# Substitutions in a minibinder against an Azospirillum SRPBCC family protein

The target was an SRPBCC family protein from Azospirillum.

Target sequence: MRKLFAATAALLLTAAPALAAPAKATKSTQVTESVRLSVPVDQVWPSVGPFCGLSDWHPAVEKCELRQDAKGQLRLITVKGGGVIEERLLSASDTQHRITYSILSSLLPVKDYTATLSATPSGKGTKLVWTARFTPNGASEAEAKKVISGIFTSGFDGLKQRLGAQ

Starting binder sequence: QKKREEKKSELAKKLKEKSQAKGLPPAIFFQLLINLLNSDDDDDDDELEKLERNVNEAYEKYKEFKKKQQQ

All structures and binding effects described here were computed, and none was measured.

## Step 1: S9W

The predicted outcome of S9W for target engagement was a loss. It replaced a small hydroxyl side chain in the binder's first helix with a bulky indole. Neither version could be placed reliably on the target, so no particular contact could be blamed. The starting design remained the template, the sequence on which the next substitution was made.

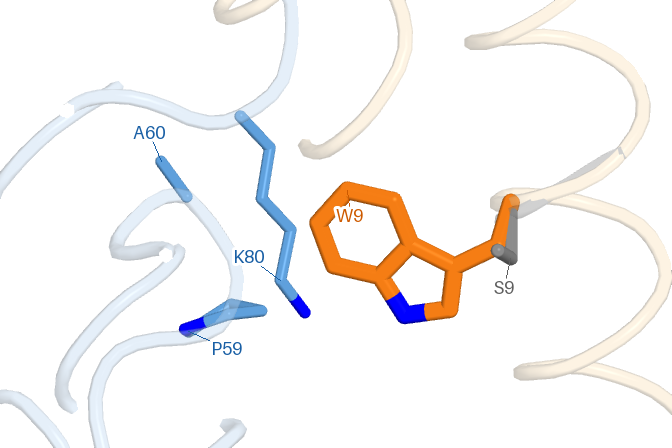
S9W with the old binder overlaid on the new pose, showing the old side chain in gray, the new one in orange and target P59, A60 and K80 in blue. Each close-up shows one of several predicted models, with close polar atoms joined by dashes; a bond that most other predictions lack is treated as absent in the text.

## Step 2: Q31H

For the Q31H variant, the computed verdict was inconsequential. In the binder's second helix, a flexible amide became an imidazole ring, another polar group capable of hydrogen bonding. The binding geometry was uncertain with either, and the template kept its glutamine.

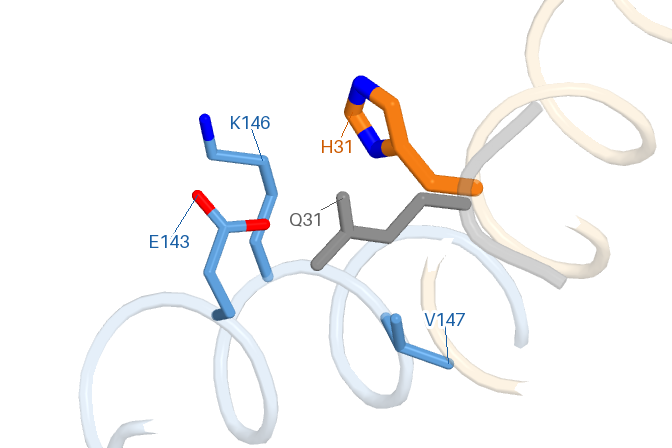
Q31H, shown with target E143, K146 and V147.

## Step 3: S9L+P26A

The binder was altered by S9L+P26A, and its predicted grip loosened. The first helix gained a hydrophobic side chain, while the second lost a rigid proline near its start. With no dependable pose and two simultaneous changes, the loss could not be assigned to either. Both were dropped.

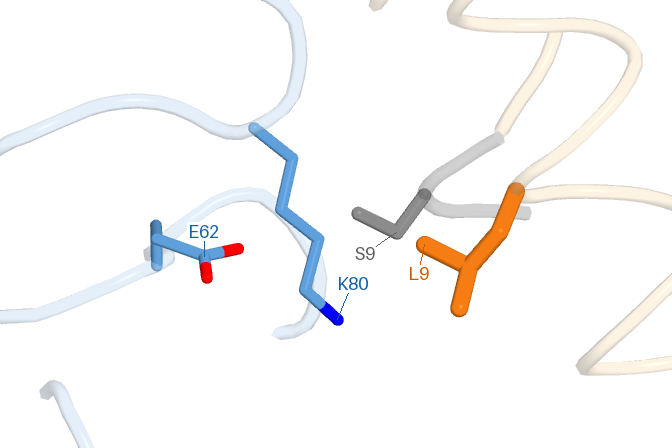
S9L, shown with target E62 and K80.

## Step 4: F30W

Introduced into the second helix, F30W was a neutral change for predicted binding. Tryptophan kept the position aromatic while adding bulk and a ring NH. That did not settle the binder into a definite orientation, and the template retained F30.

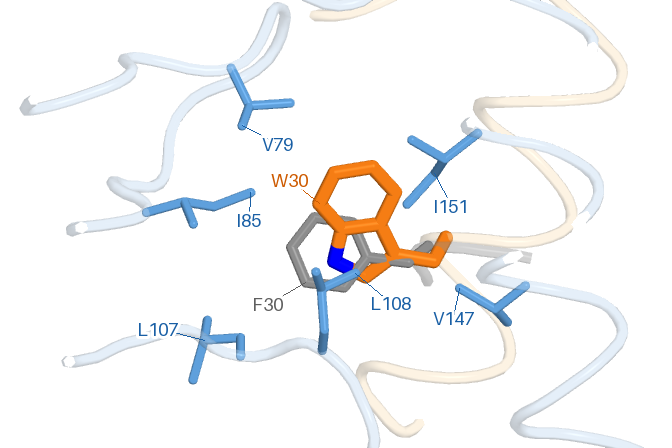
F30W among target V79, I85, L107, L108, V147 and I151.

## Step 5: R4K

The modelled outcome of R4K was essentially no change. This conservative swap in the first helix preserved the positive charge, trading a guanidinium group for an amine. The binder's placement stayed unresolved, and the lysine was not carried forward.

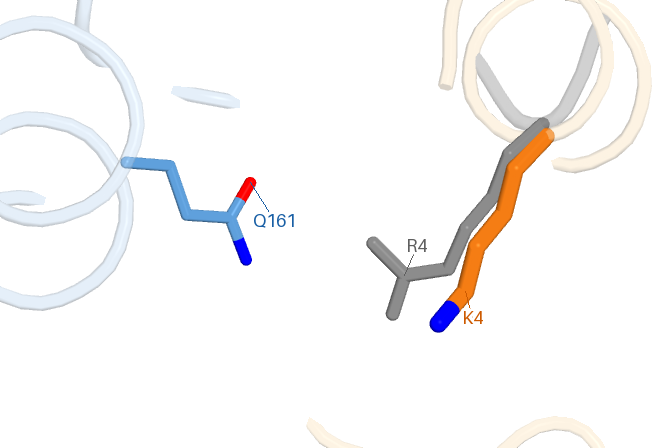
R4K, shown with target Q161.

## Step 6: F30I

The verdict on F30I was that it mattered little to predicted binding. Isoleucine removed the aromatic ring but kept this second-helix position hydrophobic. Three differently shaped nonpolar residues had now fared alike here, though none gave a trustworthy pose from which to judge their fit. The template was unchanged.

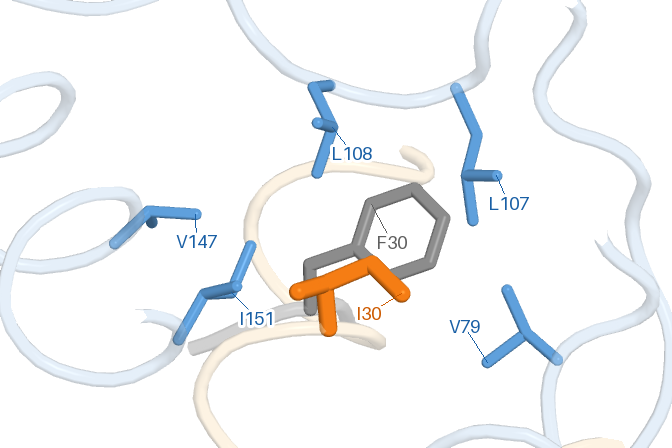
F30I among target V79, L107, L108, V147 and I151.

## Step 7: P26F

Altering the binder by P26F left its expected grip about as it was. Phenylalanine lifted proline's backbone constraint near the start of the second helix and offered a broad nonpolar face. No well-defined complex emerged, so the template kept P26.

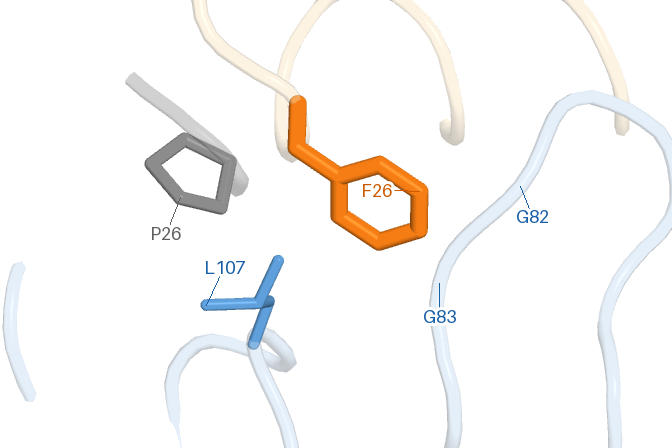
P26F, shown with target G82, G83 and L107.

## Step 8: I34Y

Introduced into this binder, I34Y was a setback for modelled binding. A branched aliphatic residue midway along the second helix became a larger aromatic one with a polar tip. Either the bulk or the hydroxyl may have been unwelcome, but both poses were too uncertain to tell. The tyrosine was discarded.

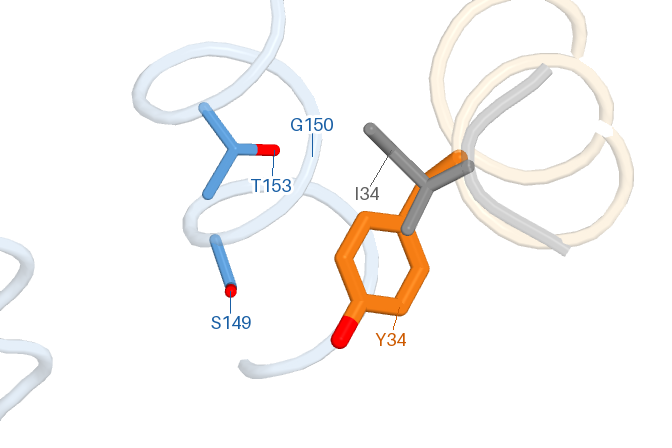
I34Y with target S149, G150 and T153, the old binder overlaid on the new pose.

## Step 9: A27L+F30D

The computed outcome of A27L+F30D for engagement was a loss. The second helix gained nonpolar bulk at position 27 and a negative charge at position 30. Since hydrophobic replacements for binder F30 had been tolerated, aspartate was a plausible culprit, but neither substitution was tested alone and no reliable contacts were available. Neither was kept.

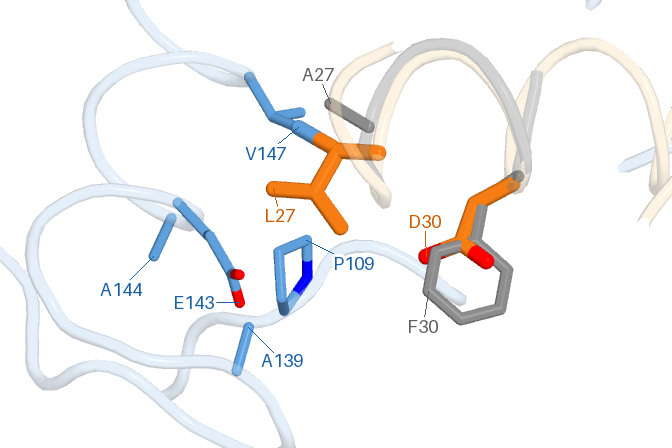
A27L+F30D with target P109, A139, E143, A144 and V147, the old binder overlaid on the new pose.

## Step 10: A12W+F30V

For A12W+F30V, the predicted verdict was detrimental. A methyl group in the first helix grew into an indole, while an aromatic ring in the second gave way to a small branched side chain. Crowding at one site or lost hydrophobic surface at the other could have been responsible, and the unresolved poses could not distinguish them. The template stood.

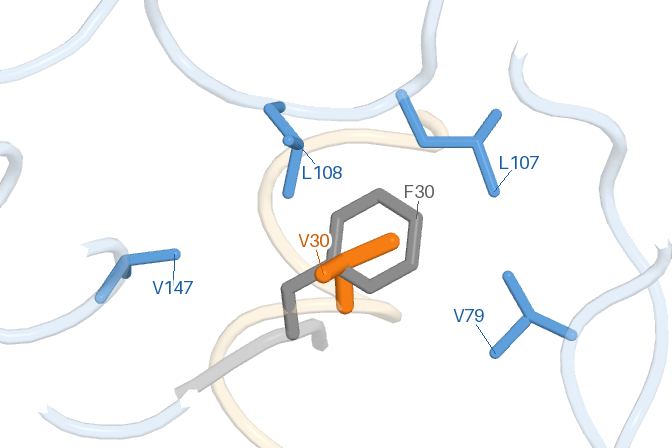
F30V among target V79, L107, L108 and V147.

## Step 11: L37F

The binder was altered by L37F, which loosened its modelled hold. This position late in the second helix stayed hydrophobic but acquired a larger, flat side chain. That suggested a problem of size or shape, although neither version docked convincingly. The starting design was still the template.

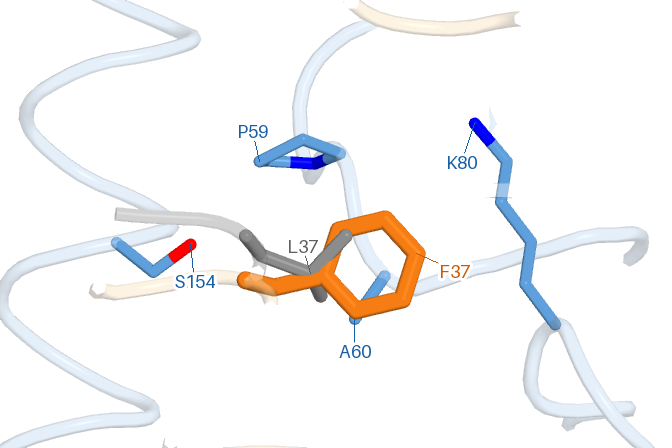
L37F, shown with target P59, A60, K80 and S154.

## Step 12: I34L

Introduced into the second helix, I34L was a large improvement for predicted binding. The previously unplaced binder now took up a well-defined pose, with its L34 resting against G150 and I151 in a target helix.

Glycine has no side chain, so it can leave a shallow hollow on a helix, here bordered by a hydrophobic isoleucine. Leucine branches one carbon farther from the backbone than isoleucine and is also more favorable in helices. It may therefore have fitted this surface in a way that neither the original isoleucine nor the bulkier tyrosine could. The I34L variant became the template.

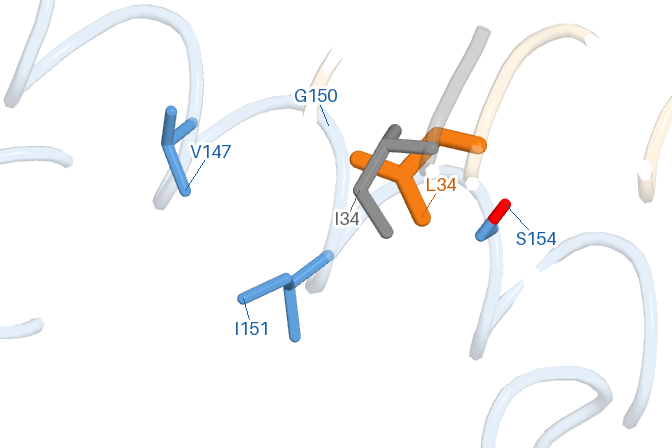
I34L, shown with target V147, G150, I151 and S154.

## Step 13: L37I

The predicted outcome of L37I for engagement was an improvement. Binder L37 had contacted target A60, whereas I37 lay against P59, A60 and K80, all in target loops. Binder L33 also gained contact with target K80.

Proline, alanine and the hydrocarbon stem of lysine together offer a nonpolar surface. Branching near the backbone apparently suited it better than the longer reach of leucine or phenylalanine. This was the reverse of the swap at position 34, a reminder that the choice between isomers depends on local shape. The template now carried I34L+L37I.

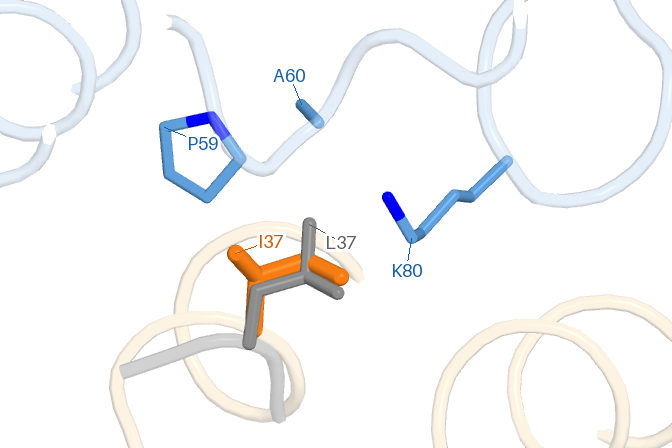
L37I, shown with target P59, A60 and K80.

## Step 14: A12N

The computed verdict on A12N was strongly detrimental. In the template, A12 of the first helix sat against target K80, and with asparagine there the binder no longer had a reliable pose.

A methyl group allows close approach, whereas an amide needs more room and hydrogen-bond partners. A tight space would explain this result and would also agree with the earlier loss from A12W+F30V. The template kept its alanine.

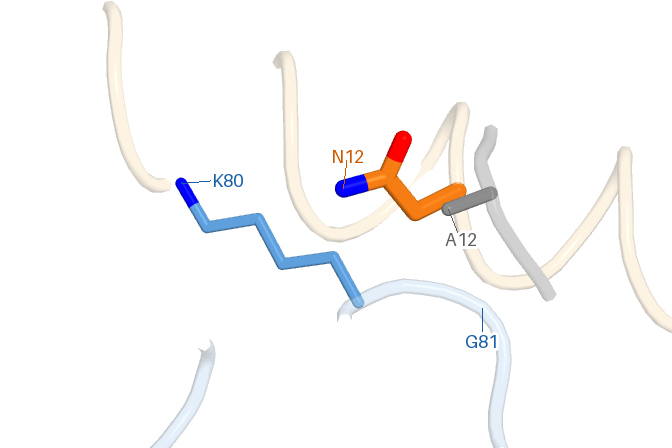
A12N, shown with target K80 and G81.

## Step 15: Q31Y+I37T

The binder was altered by Q31Y+I37T, and its predicted grip loosened sharply. Binder Q31 had leaned on target K146 and V147, and binder I37 on target P59, A60 and K80. After these two second-helix changes, the complex lost its defined geometry.

Threonine branches like isoleucine but is smaller and polar, so it may have covered the loop surface poorly. The tyrosine ring could equally have crowded the target helix. The effects could not be separated, and both substitutions were dropped.

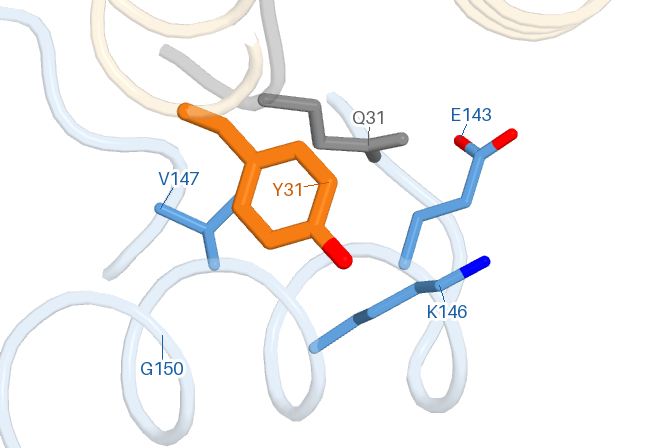
Q31Y, shown with target E143, K146, V147 and G150.

## Step 16: E5D+A27V

Introduced together, E5D+A27V was an improvement for modelled binding. In the first helix, the shorter D5 preserved the salt bridge that E5 had made with target K80, and binder K8 gained contact with the same lysine. In the second helix, A27 had touched only target P109, while V27 also reached target A139 and E143. Binder Q31 lost its contact with target K146.

Valine's extra methyl groups plausibly filled space between the target's loops and helix, and aspartate may have drawn the first helix closer. Neither was isolated, so the credit belonged to the pair. Both joined the template.

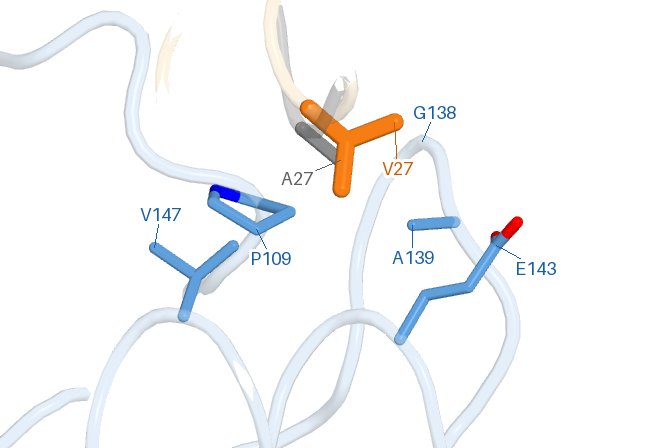
A27V among target P109, G138, A139, E143 and V147.

## Step 17: S9N+Q31H

The expected outcome of S9N+Q31H for engagement was a loss. Binder S9 had formed a hydrogen bond with E62 on a target strand, and N9 gave this up for contact with target K80. Binder Q31 had only grazed target E143 and V147, whereas H31 settled against target K146 and V147.

The lost hydrogen bond seemed the likelier cause, since every variant replacing S9 had fared worse and Q31H alone had been neutral. Those earlier comparisons lacked a dependable pose, however, so the inference was tentative. Neither substitution was retained.

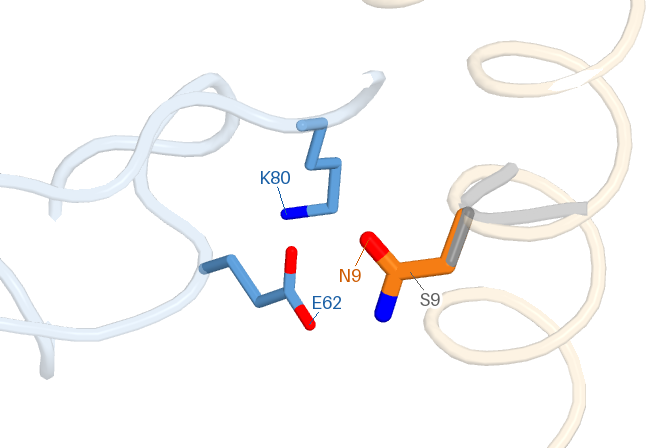
S9N with target E62 and K80, the old binder overlaid on the new pose.

## Step 18: V27K

For V27K, the predicted verdict was severely detrimental. Binder V27 had nestled against target P109, A139 and E143, and with lysine the binder could no longer be placed with confidence.

Although target E143 offered an opposite charge, the proline and alanine made much of this site nonpolar. A long, charged side chain probably cost more in crowding and lost hydration than an ion pair could repay. The template kept V27.

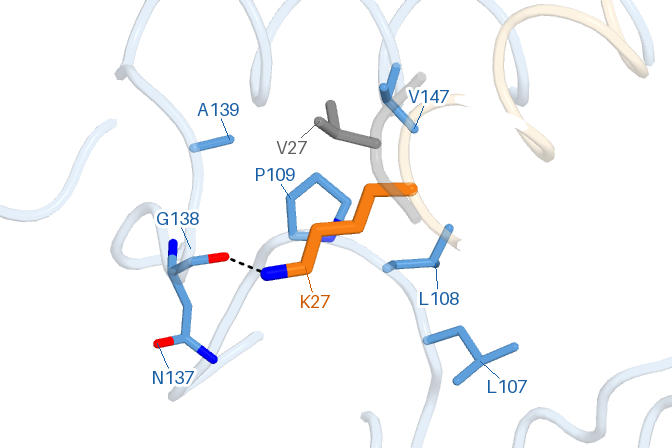
V27K among target L107, L108, P109, N137, G138, A139 and V147.

## The final design and what the predictions favored

The best design was the template from step 16, carrying E5D+A27V+I34L+L37I. Its predicted binding was far better than that of the starting design, and its interface was modelled with confidence.

Final binder sequence: QKKRDEKKSELAKKLKEKSQAKGLPPVIFFQLLLNLINSDDDDDDDELEKLERNVNEAYEKYKEFKKKQQQ

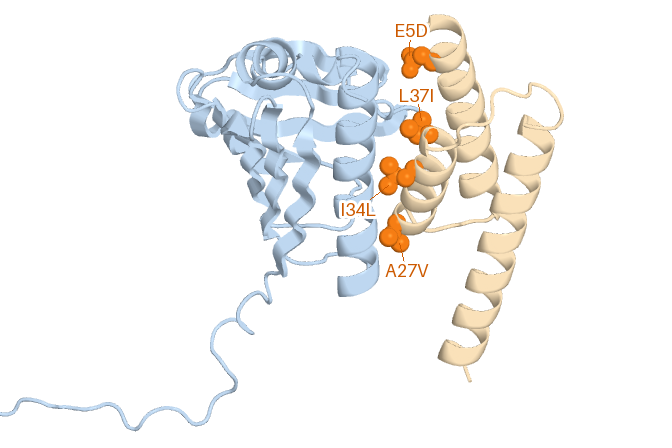
The whole final complex, with the target in pale blue, the binder in pale orange and the side chains that differ from the start as orange spheres.

The predictions favored a precisely shaped hydrophobic face on the binder's second helix. Leucine at 34, against target V147, G150 and I151, gave the largest gain. Isoleucine was preferred at 37, against target P59, A60 and K80, and a compact valine suited position 27 beside target P109, although its gain came paired with E5D. Binder F30 covered target L107, L108 and V147, binder P26 met target L107, and binder N38 added a hydrogen bond to target S154. Those last three positions were never varied in a well-defined complex, so their ideal residues remained open.

On the first helix, the favored arrangement was an acidic residue at 5 to pair with target K80, serine at 9 to hydrogen bond with target E62, and a small alanine at 12. Binder K8, A12 and L33 all lay against target K80, making it a meeting point for both helices.

The predictions argued against asparagine at binder position 12 and lysine at 27 and, from less certain structures, against aromatic bulk at 9, 34 and 37. Aspartate at 30, tyrosine at 31 and threonine at 37 were suspect only as members of losing pairs. Overall, the models favored modestly sized, closely fitting nonpolar side chains, flanked by a few well-placed polar contacts.